# Designing a minibinder against ribosomal protein bS16

The target, small ribosomal subunit protein bS16: MLKLRLTRLGDKKRPSYRIVAMEALSKRDGGAIAYLGNYFPLEDSKVVLKEEEILNYLKNGAQPTRTVKSILVKAGLWAKFEESKKK

The starting binder, 87 residues long: SKKMKQLARESHSSVMGYYHDKALKEVKPEQDDRWDNVFSEQLNRFIKVAKKVMKEKDEKKAKKMLKKVNKEIAKKFEKFFKKIKNQ

Folding the sequences together gives this model.
């Protein structure tokens, strides 16, 4: 099972996170299968998303963590995913 | 201001970042949803305070606000880690 998780980049002076796809049974610090975007909580919660790749992972059953889902909802991508399911 | 933004960034790293990195090593897959719920709550709490700090002109007051929220956040994360250690 794939999960969509945040991993933290190591710049203490400029906190940021990557959104990645990982195996659910992997260690949280293990290798990611794919890089899916960036999240910058202290820069107006700006996010950079690889939208088509994220939608494809979601359609194929990848499970976002609650934090990642919240990011996707705020960015409008969760609504796109829900809409694509109705077709 | 740039000064207040940098104070918030460093404050984020000292507690939110620290516990996120700790969770990478210590949170097992079956605990992932519980961790993510706590992390999401504390991230939202920090962002709310950081927004106020970025509007604050008094550096001493801004530091006090950040210290207070980080103390509260650390308490919540420590409670979480105690629970998973006992399970």
């Amino acid at each position: 099972m794939l999960k969509l998780r945040l991993t933290r980049l190591g710049d203490k002076k400029r906190p940021s996170y990557r959104i990645v796809a990982m195996e659910a049974l992997s260690k949280r610090d293990g290798g990611a299968i794919a890089y899916l975007g960036n999240y910058f909580p202290l820069e107006d919660s700006k996010v950079v998303l690889k939208e088509e790749e994220i939608l494809n992972y979601l359609k194929n059953g990848a499970q976002p963590t609650r934090t990642v889902k919240s990011i996707l909802v705020k960015a409008g991508l969760w609504a796109k995913f829900e809409e694509s399911k109705k077709k | 201001s740039k000064k207040m933004k940098q104070l918030a960034r460093e404050s984020h790293s000292s507690v939110m970042g620290y516990y996120h990195d700790k969770a990478l090593k210590e949170v097992k897959p079956e605990q992932d949803d519980r961790w993510d719920n706590v992390f999401s709550e504390q991230l939202n709490r920090f962002i709310k305070v950081a927004k106020k700090v970025m509007k604050e002109k008094d550096e001493k007051k801004a530091k006090k606000m950040l210290k207070k929220v980080n103390k509260e956040i650390a308490k919540k994360f420590e409670k979480f880690f105690k629970k998973i250690k006992n399970q």

The site is largely basic. Target Lys3, Arg5, Arg8 and Tyr17 lie on strands, Pro15, Arg28, Pro41, Leu42 and Glu43 in loops, and Arg66 and Thr67 on a helix. The binder approaches it with two helices joined by a loop.

All structures and outcomes here are computed predictions, not experimental measurements. Each trial alters the parent sequence, the best binder so far, and is compared with it; substitutions are carried forward only where stated.

## Trial 1

Leu24Ile, in the binder's first helix, leaves predicted binding essentially unchanged. Leucine rests against target Arg28, while its isomer leans on neighbouring Asp29, apparently an even exchange.

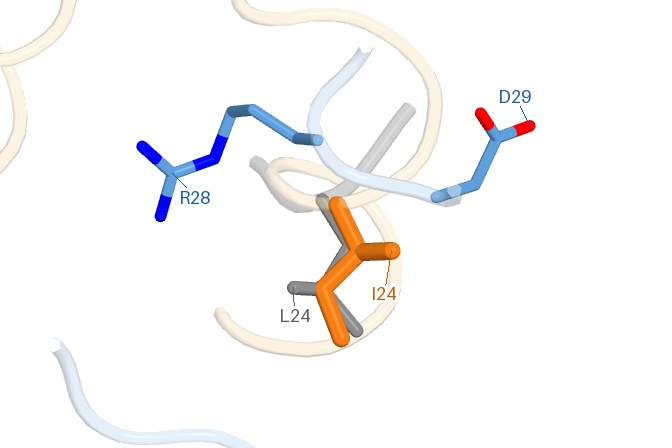
Leu24Ile beside target Arg28 and Asp29, with the old side chain gray, the new one orange and target residues blue. Throughout, dashed lines are the polar contacts of just the one model drawn; the text goes by what most predictions agree on, which may be fewer bonds.

## Trial 2

Asn37Thr, in the second helix, is predicted to be neutral. Either polar side chain hydrogen-bonds to target Arg66. Elsewhere, binder Lys5 gains a salt bridge to target Glu43, while binder Gln6 loses a backbone hydrogen bond to target Lys13.

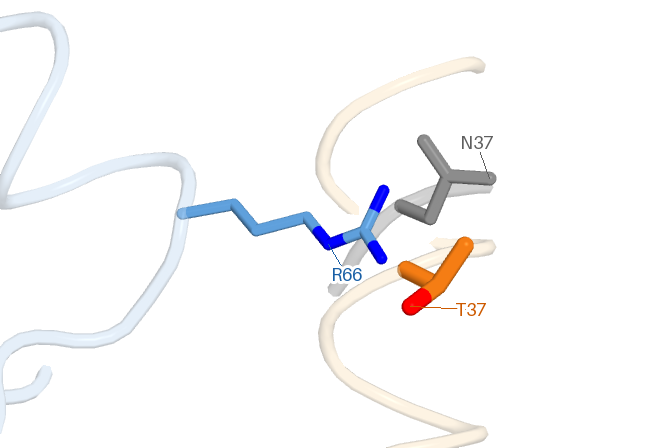
Asn37Thr with target Arg66.

## Trial 3

Leu43Gln, in the second helix, is predicted to bind much better and is carried forward. Leucine only grazes target Tyr39 and Pro41, whereas glutamine settles against Pro41. Target Arg8 also changes partners, giving up binder Asp21 for hydrogen bonds with binder His12 and Ser13. The benefit may lie in this wider rearrangement.

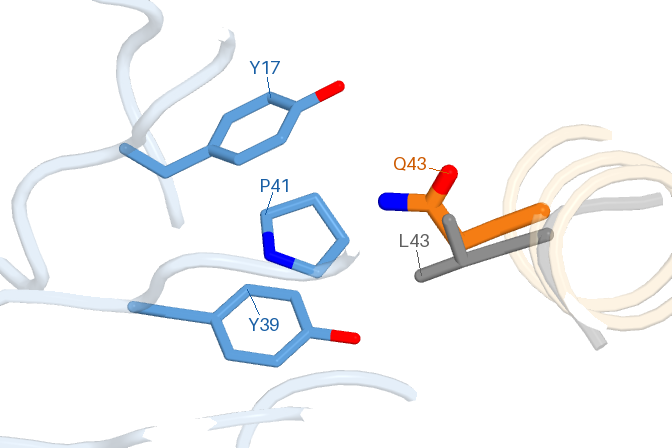
Leu43Gln with target Tyr17, Tyr39 and Pro41.

## Trial 4

His12Tyr, Ala23Gln, Asp36Val and Phe46Leu together come out far behind in the prediction. The variant cannot be placed reliably, so its contacts are unknown. Valine cannot reproduce the hydrogen bonds from binder Asp36 to target Arg66 and Thr67, and leucine offers target Leu42 less surface than phenylalanine, but no single cause is isolated.

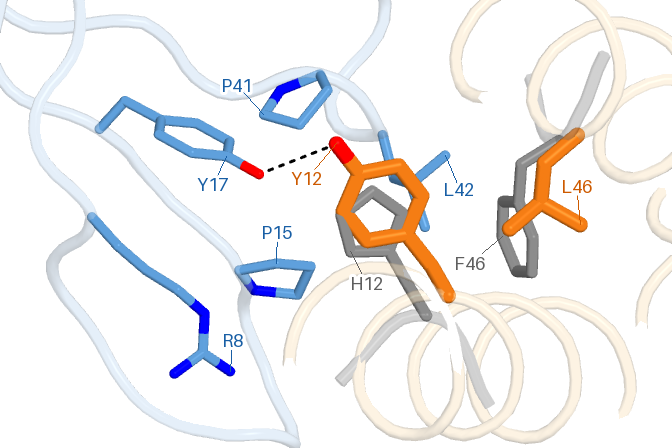
His12Tyr and Phe46Leu with target Arg8, Pro15, Tyr17, Pro41 and Leu42.

## Trial 5

Arg9Val, in the first helix, sharply reduces predicted binding. Arginine lies along target Lys13, Pro15 and Leu42 and pairs with Glu43. Valine keeps only the Lys13 and Pro15 contacts, and binder Ser13 lets go of target Arg8 and Lys12. Both length and charge probably matter here.

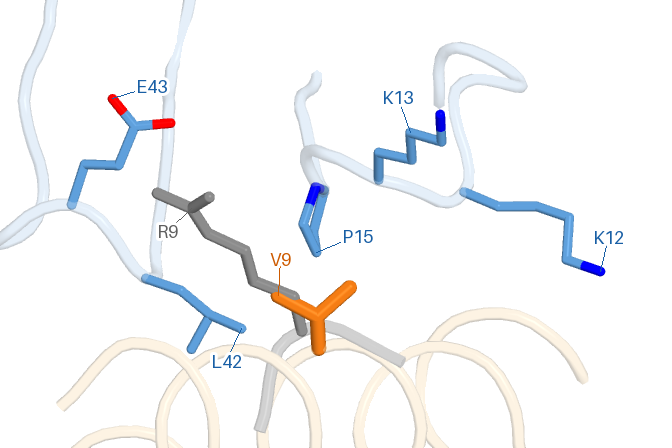
Arg9Val with target Lys12, Lys13, Pro15, Leu42 and Glu43.

## Trial 6

Ala50Val, in the second helix, is predicted to be strongly deleterious. Both residues merely brush target Leu42, so local contacts do not explain it. Farther off, binder His12 loses its hydrogen bond to target Arg8, and binder Arg9 approaches the like-charged target Arg14, suggesting a shifted fit.

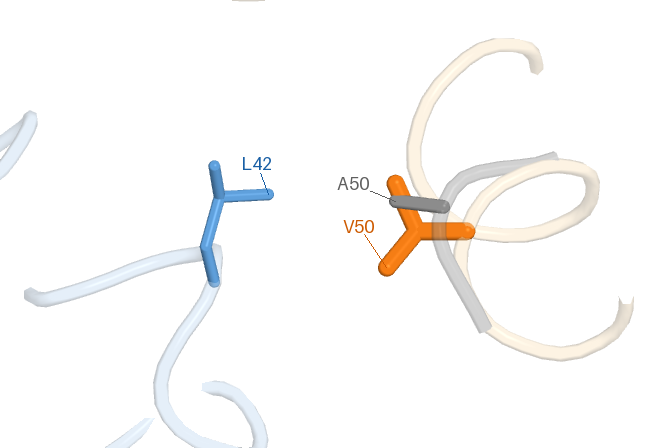
Ala50Val with target Leu42.

## Trial 7

With Gly17Ile, Val27Glu, Asp32Gln and Gln43Thr, the design is expected to be a much weaker binder. No dependable complex emerges. In the parent sequence, Asp32 forms salt bridges with target Lys3, Arg5 and Arg28, which neutral glutamine cannot do. That is a plausible cause, though the other substitutions may contribute.

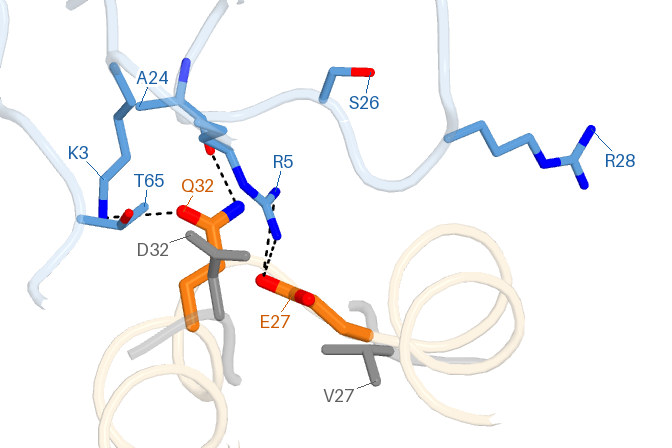
Asp32Gln and Val27Glu with target Lys3, Arg5 and Arg28.

## Trial 8

The combination of Met16Tyr, Pro29Leu, Asn37Ser and Glu41Gln is predicted to bind far worse. Leu29 adds target Ala24 to proline's contact with Leu25, Ser37 still hydrogen-bonds to target Arg66, and Tyr16 stays peripheral. Gln41 drops a marginal contact with Arg66. These modest changes do not readily account for so large a decline.

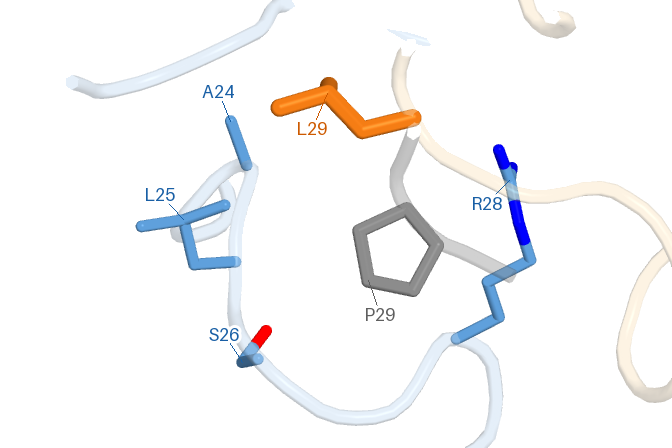
Pro29Leu with target Ala24, Leu25, Ser26 and Arg28.

## Trial 9

Trp35Asp, Asp36Gln, Glu41Ala and Ile47Trp, all in the second helix, greatly reduce predicted binding. The binder's placement becomes uncertain. The set removes the hydrogen-bonding carboxylate at position 36 and puts a bulky ring where isoleucine met target Pro41; either could be disruptive.

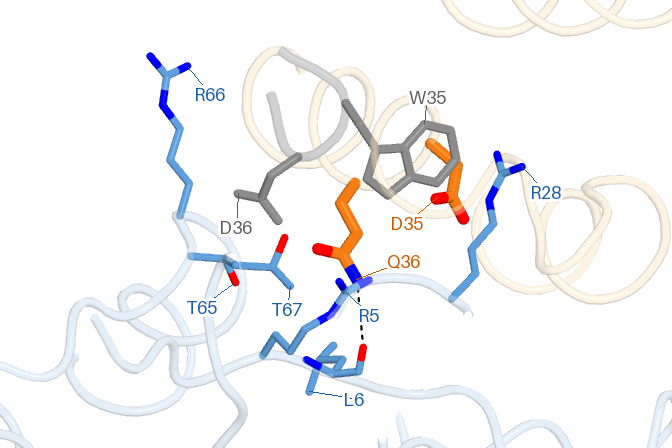
Asp36Gln and Trp35Asp with target Arg28, Thr65, Arg66 and Thr67.

## Trial 10

Ser13His, Ala23Trp, Asp32Leu and Asp36Glu come out far behind the parent sequence in the prediction. His13 lacks serine's hydrogen bonds to target Arg8 and Lys12, and Trp23 hardly reaches the target. Leu32 touches target Lys3 but forfeits the salt bridges, while Glu36 still bonds to target Thr67 but loses the backbone hydrogen bonds. The combined loss of polar contacts is the likely cost.

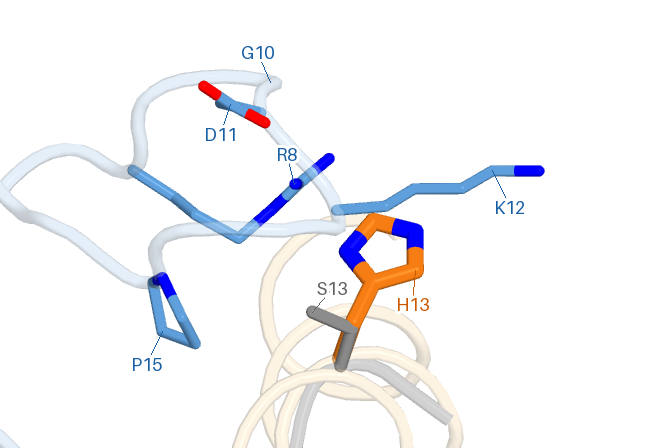
Ser13His with target Arg8, Lys12 and Pro15.

## Trial 11

Ser40His, in the second helix, is predicted to be beneficial and joins the parent sequence. Serine scarcely reaches target Arg66 and Thr67, whereas the imidazole lies against Arg66. That arginine also forms a salt bridge with binder Glu41 in place of its hydrogen bond with binder Asn37. Packing and charge pairing may both help.

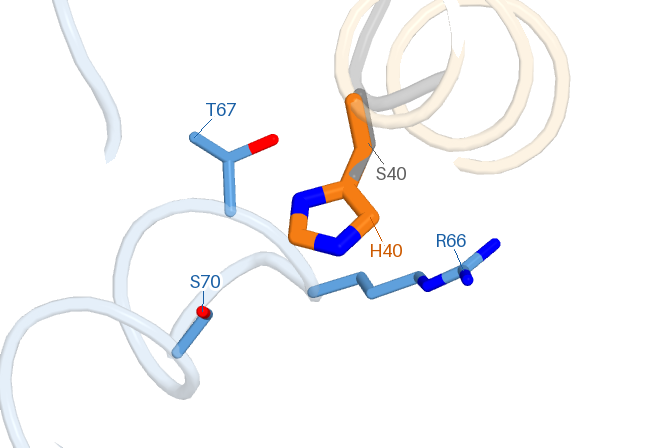
Ser40His with target Arg66, Thr67 and Ser70.

## Trial 12

Asp36Thr is expected to make a far weaker binder. Threonine still touches target Thr65, but the hydrogen bonds to Thr67 and to the backbone of Arg66 and Thr67 disappear. A carboxylate is well suited to backbone amides at the start of a helix, and a new hydrogen bond from binder His40 to target Thr67 apparently cannot compensate.

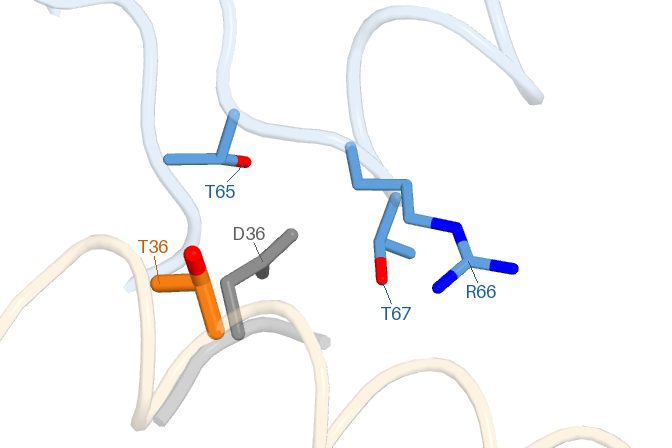
Asp36Thr with target Thr65, Arg66 and Thr67.

## Trial 13

His12Tyr, His20Phe, Leu24Val and Gln43Leu together improve predicted binding, and all are carried forward. Tyr12 gives up histidine's hydrogen bond to target Arg8, but bonds to Tyr17 and extends its packing to Pro41. Phe20 adds target Leu6 and Thr7 to its contacts with Arg8 and Tyr17. Val24 retains only target Asp29, and the restored Leu43 meets target Tyr39.

Broader aromatic packing is a reasonable explanation, although credit cannot be divided. Evidently Tyr12 is acceptable despite trial 4, and Gln43 is dispensable in this setting.

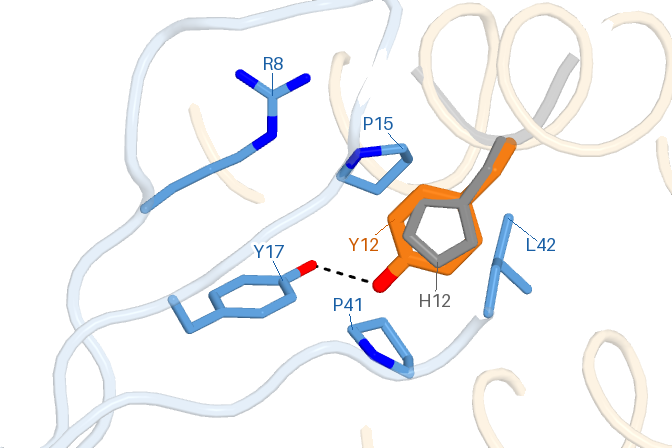
His12Tyr with target Arg8, Pro15, Tyr17, Pro41 and Leu42.

## Trial 14

Predicted binding is about the same with Val24Asp, Trp35Phe, Asp36Glu and His40Ser. Glu36 loses aspartate's hydrogen bonds, but both it and Asp24 form salt bridges with target Arg5 and Arg28. Phe35 rests on target Arg28, and Ser40 keeps target Arg66 but not Thr67. The new charge pairs may offset the losses.

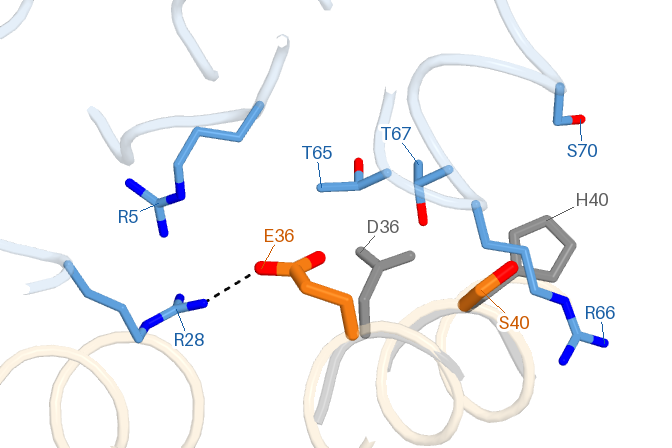
Asp36Glu and His40Ser with target Arg5, Arg28, Thr65, Arg66 and Thr67.

## Trial 15

Gly17Val, Asp21Glu, Phe39Tyr and Ala50Gly are jointly predicted to be highly deleterious. Yet Val17 gains contact with target Arg8 and Pro15, Glu21 preserves a salt bridge to Arg8, and Tyr39 adds a hydrogen bond to target Tyr17. Gly50 loses touch with target Leu42, and packing on target Lys12, Lys13 and Tyr39 lapses. Glycine might also destabilize the helix, but the cause is unresolved.

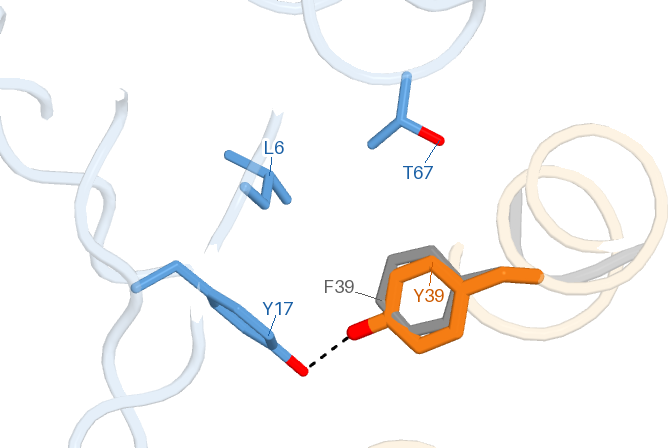
Phe39Tyr with target Leu6, Tyr17 and Thr67.

## Trial 16

Phe20Met, in the first helix, is predicted to bind worse. Methionine keeps target Arg8 and Tyr17 but misses Leu6 and Thr7. The broad phenyl ring seems to cover this strand better than a flexible chain.

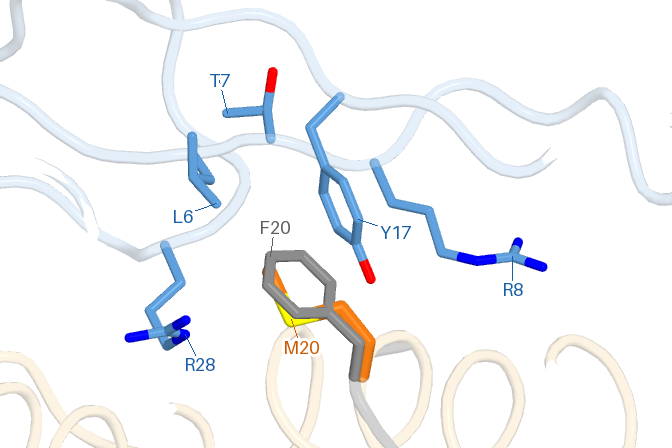
Phe20Met with target Leu6, Thr7, Arg8 and Tyr17.

## Trial 17

Ser13Glu, Val27Gln, His40Asp and Ala50Leu come out behind in the prediction. Glu13 and Asp40 gain salt bridges to target Arg8 and Arg66, respectively, and Leu50 takes over target Leu42 from binder Met54. However, position 13 releases target Lys12, Gln27 leaves target Arg28, and binder Arg9 loses target Glu43. These losses seem to outweigh the added charge pairs.

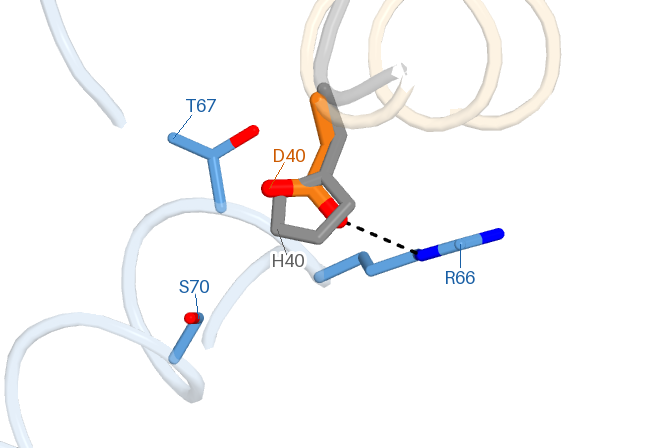
His40Asp with target Arg66, Thr67 and Ser70.

## Trial 18

Val27Ile, Asp32Ser, Asp36Lys and His40Phe are predicted to weaken binding severely. No trustworthy binding mode is found. Removing both aspartates and bringing a lysine toward basic target residues should be unfavorable, though neither effect is tested alone.

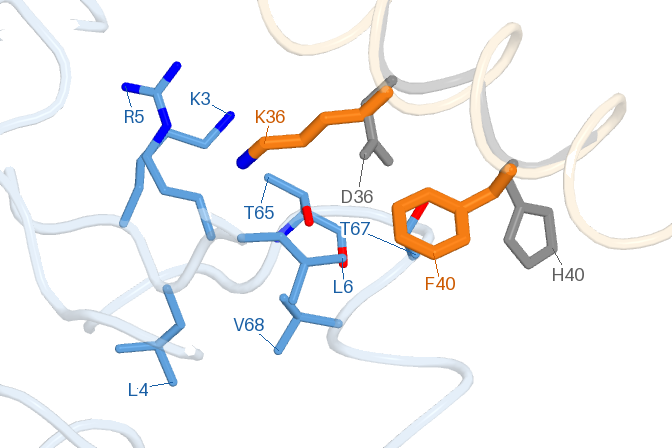
His40Phe and Asp36Lys laid onto the earlier design's pose, with target Lys3, Arg5, Thr65 and Thr67.

## The final design

The best design overall comes from trial 13: SKKMKQLARESYSSVMGYYFDKAVKEVKPEQDDRWDNVFHEQLNRFIKVAKKVMKEKDEKKAKKMLKKVNKEIAKKFEKFFKKIKNQ

It differs from the start by His12Tyr, His20Phe, Leu24Val and Ser40His. Its interface is modelled with confidence, and it is predicted to bind far better than the starting binder.

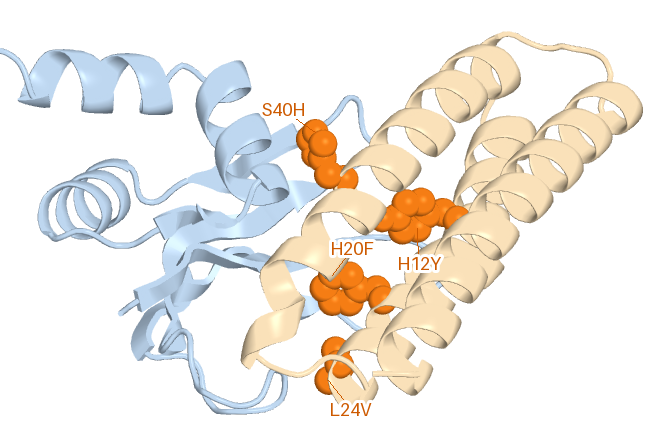
The final complex, with the target pale blue, the binder pale orange and side chains that differ from the start as orange spheres.

## What this target wants from a binder

The predictions favor acidic side chains facing the basic surface: binder Asp32 against target Lys3, Arg5 and Arg28, supported by Asp33 at Lys3, Asp21 at Arg8 and Glu41 at Arg66. Binder Asp36 hydrogen-bonds to the start of the target's helix. Threonine there is costly, and glutamate breaks even only in a combination that brings new salt bridges. Binder position 9 favors a long, positive arginine, reaching target Leu42 and Glu43.

Rings supply much of the modelled packing: binder Phe20 over target Leu6 to Arg8, Tyr12 among target Pro15, Tyr17, Pro41 and Leu42, and His40 against target Arg66. Binder Phe39 and Phe46 add cover on target Tyr17 and Leu42, respectively. Positions 24 and 37 tolerate conservative changes, while the preference at 43 seems to depend on context.

The predictions argue against removing the charge at binder positions 9, 32 or 36, replacing Phe20 with methionine, or altering Ala50, although the evidence for position 32 comes only from combined substitutions. New contacts are no guarantee of better predicted binding when established ones are lost.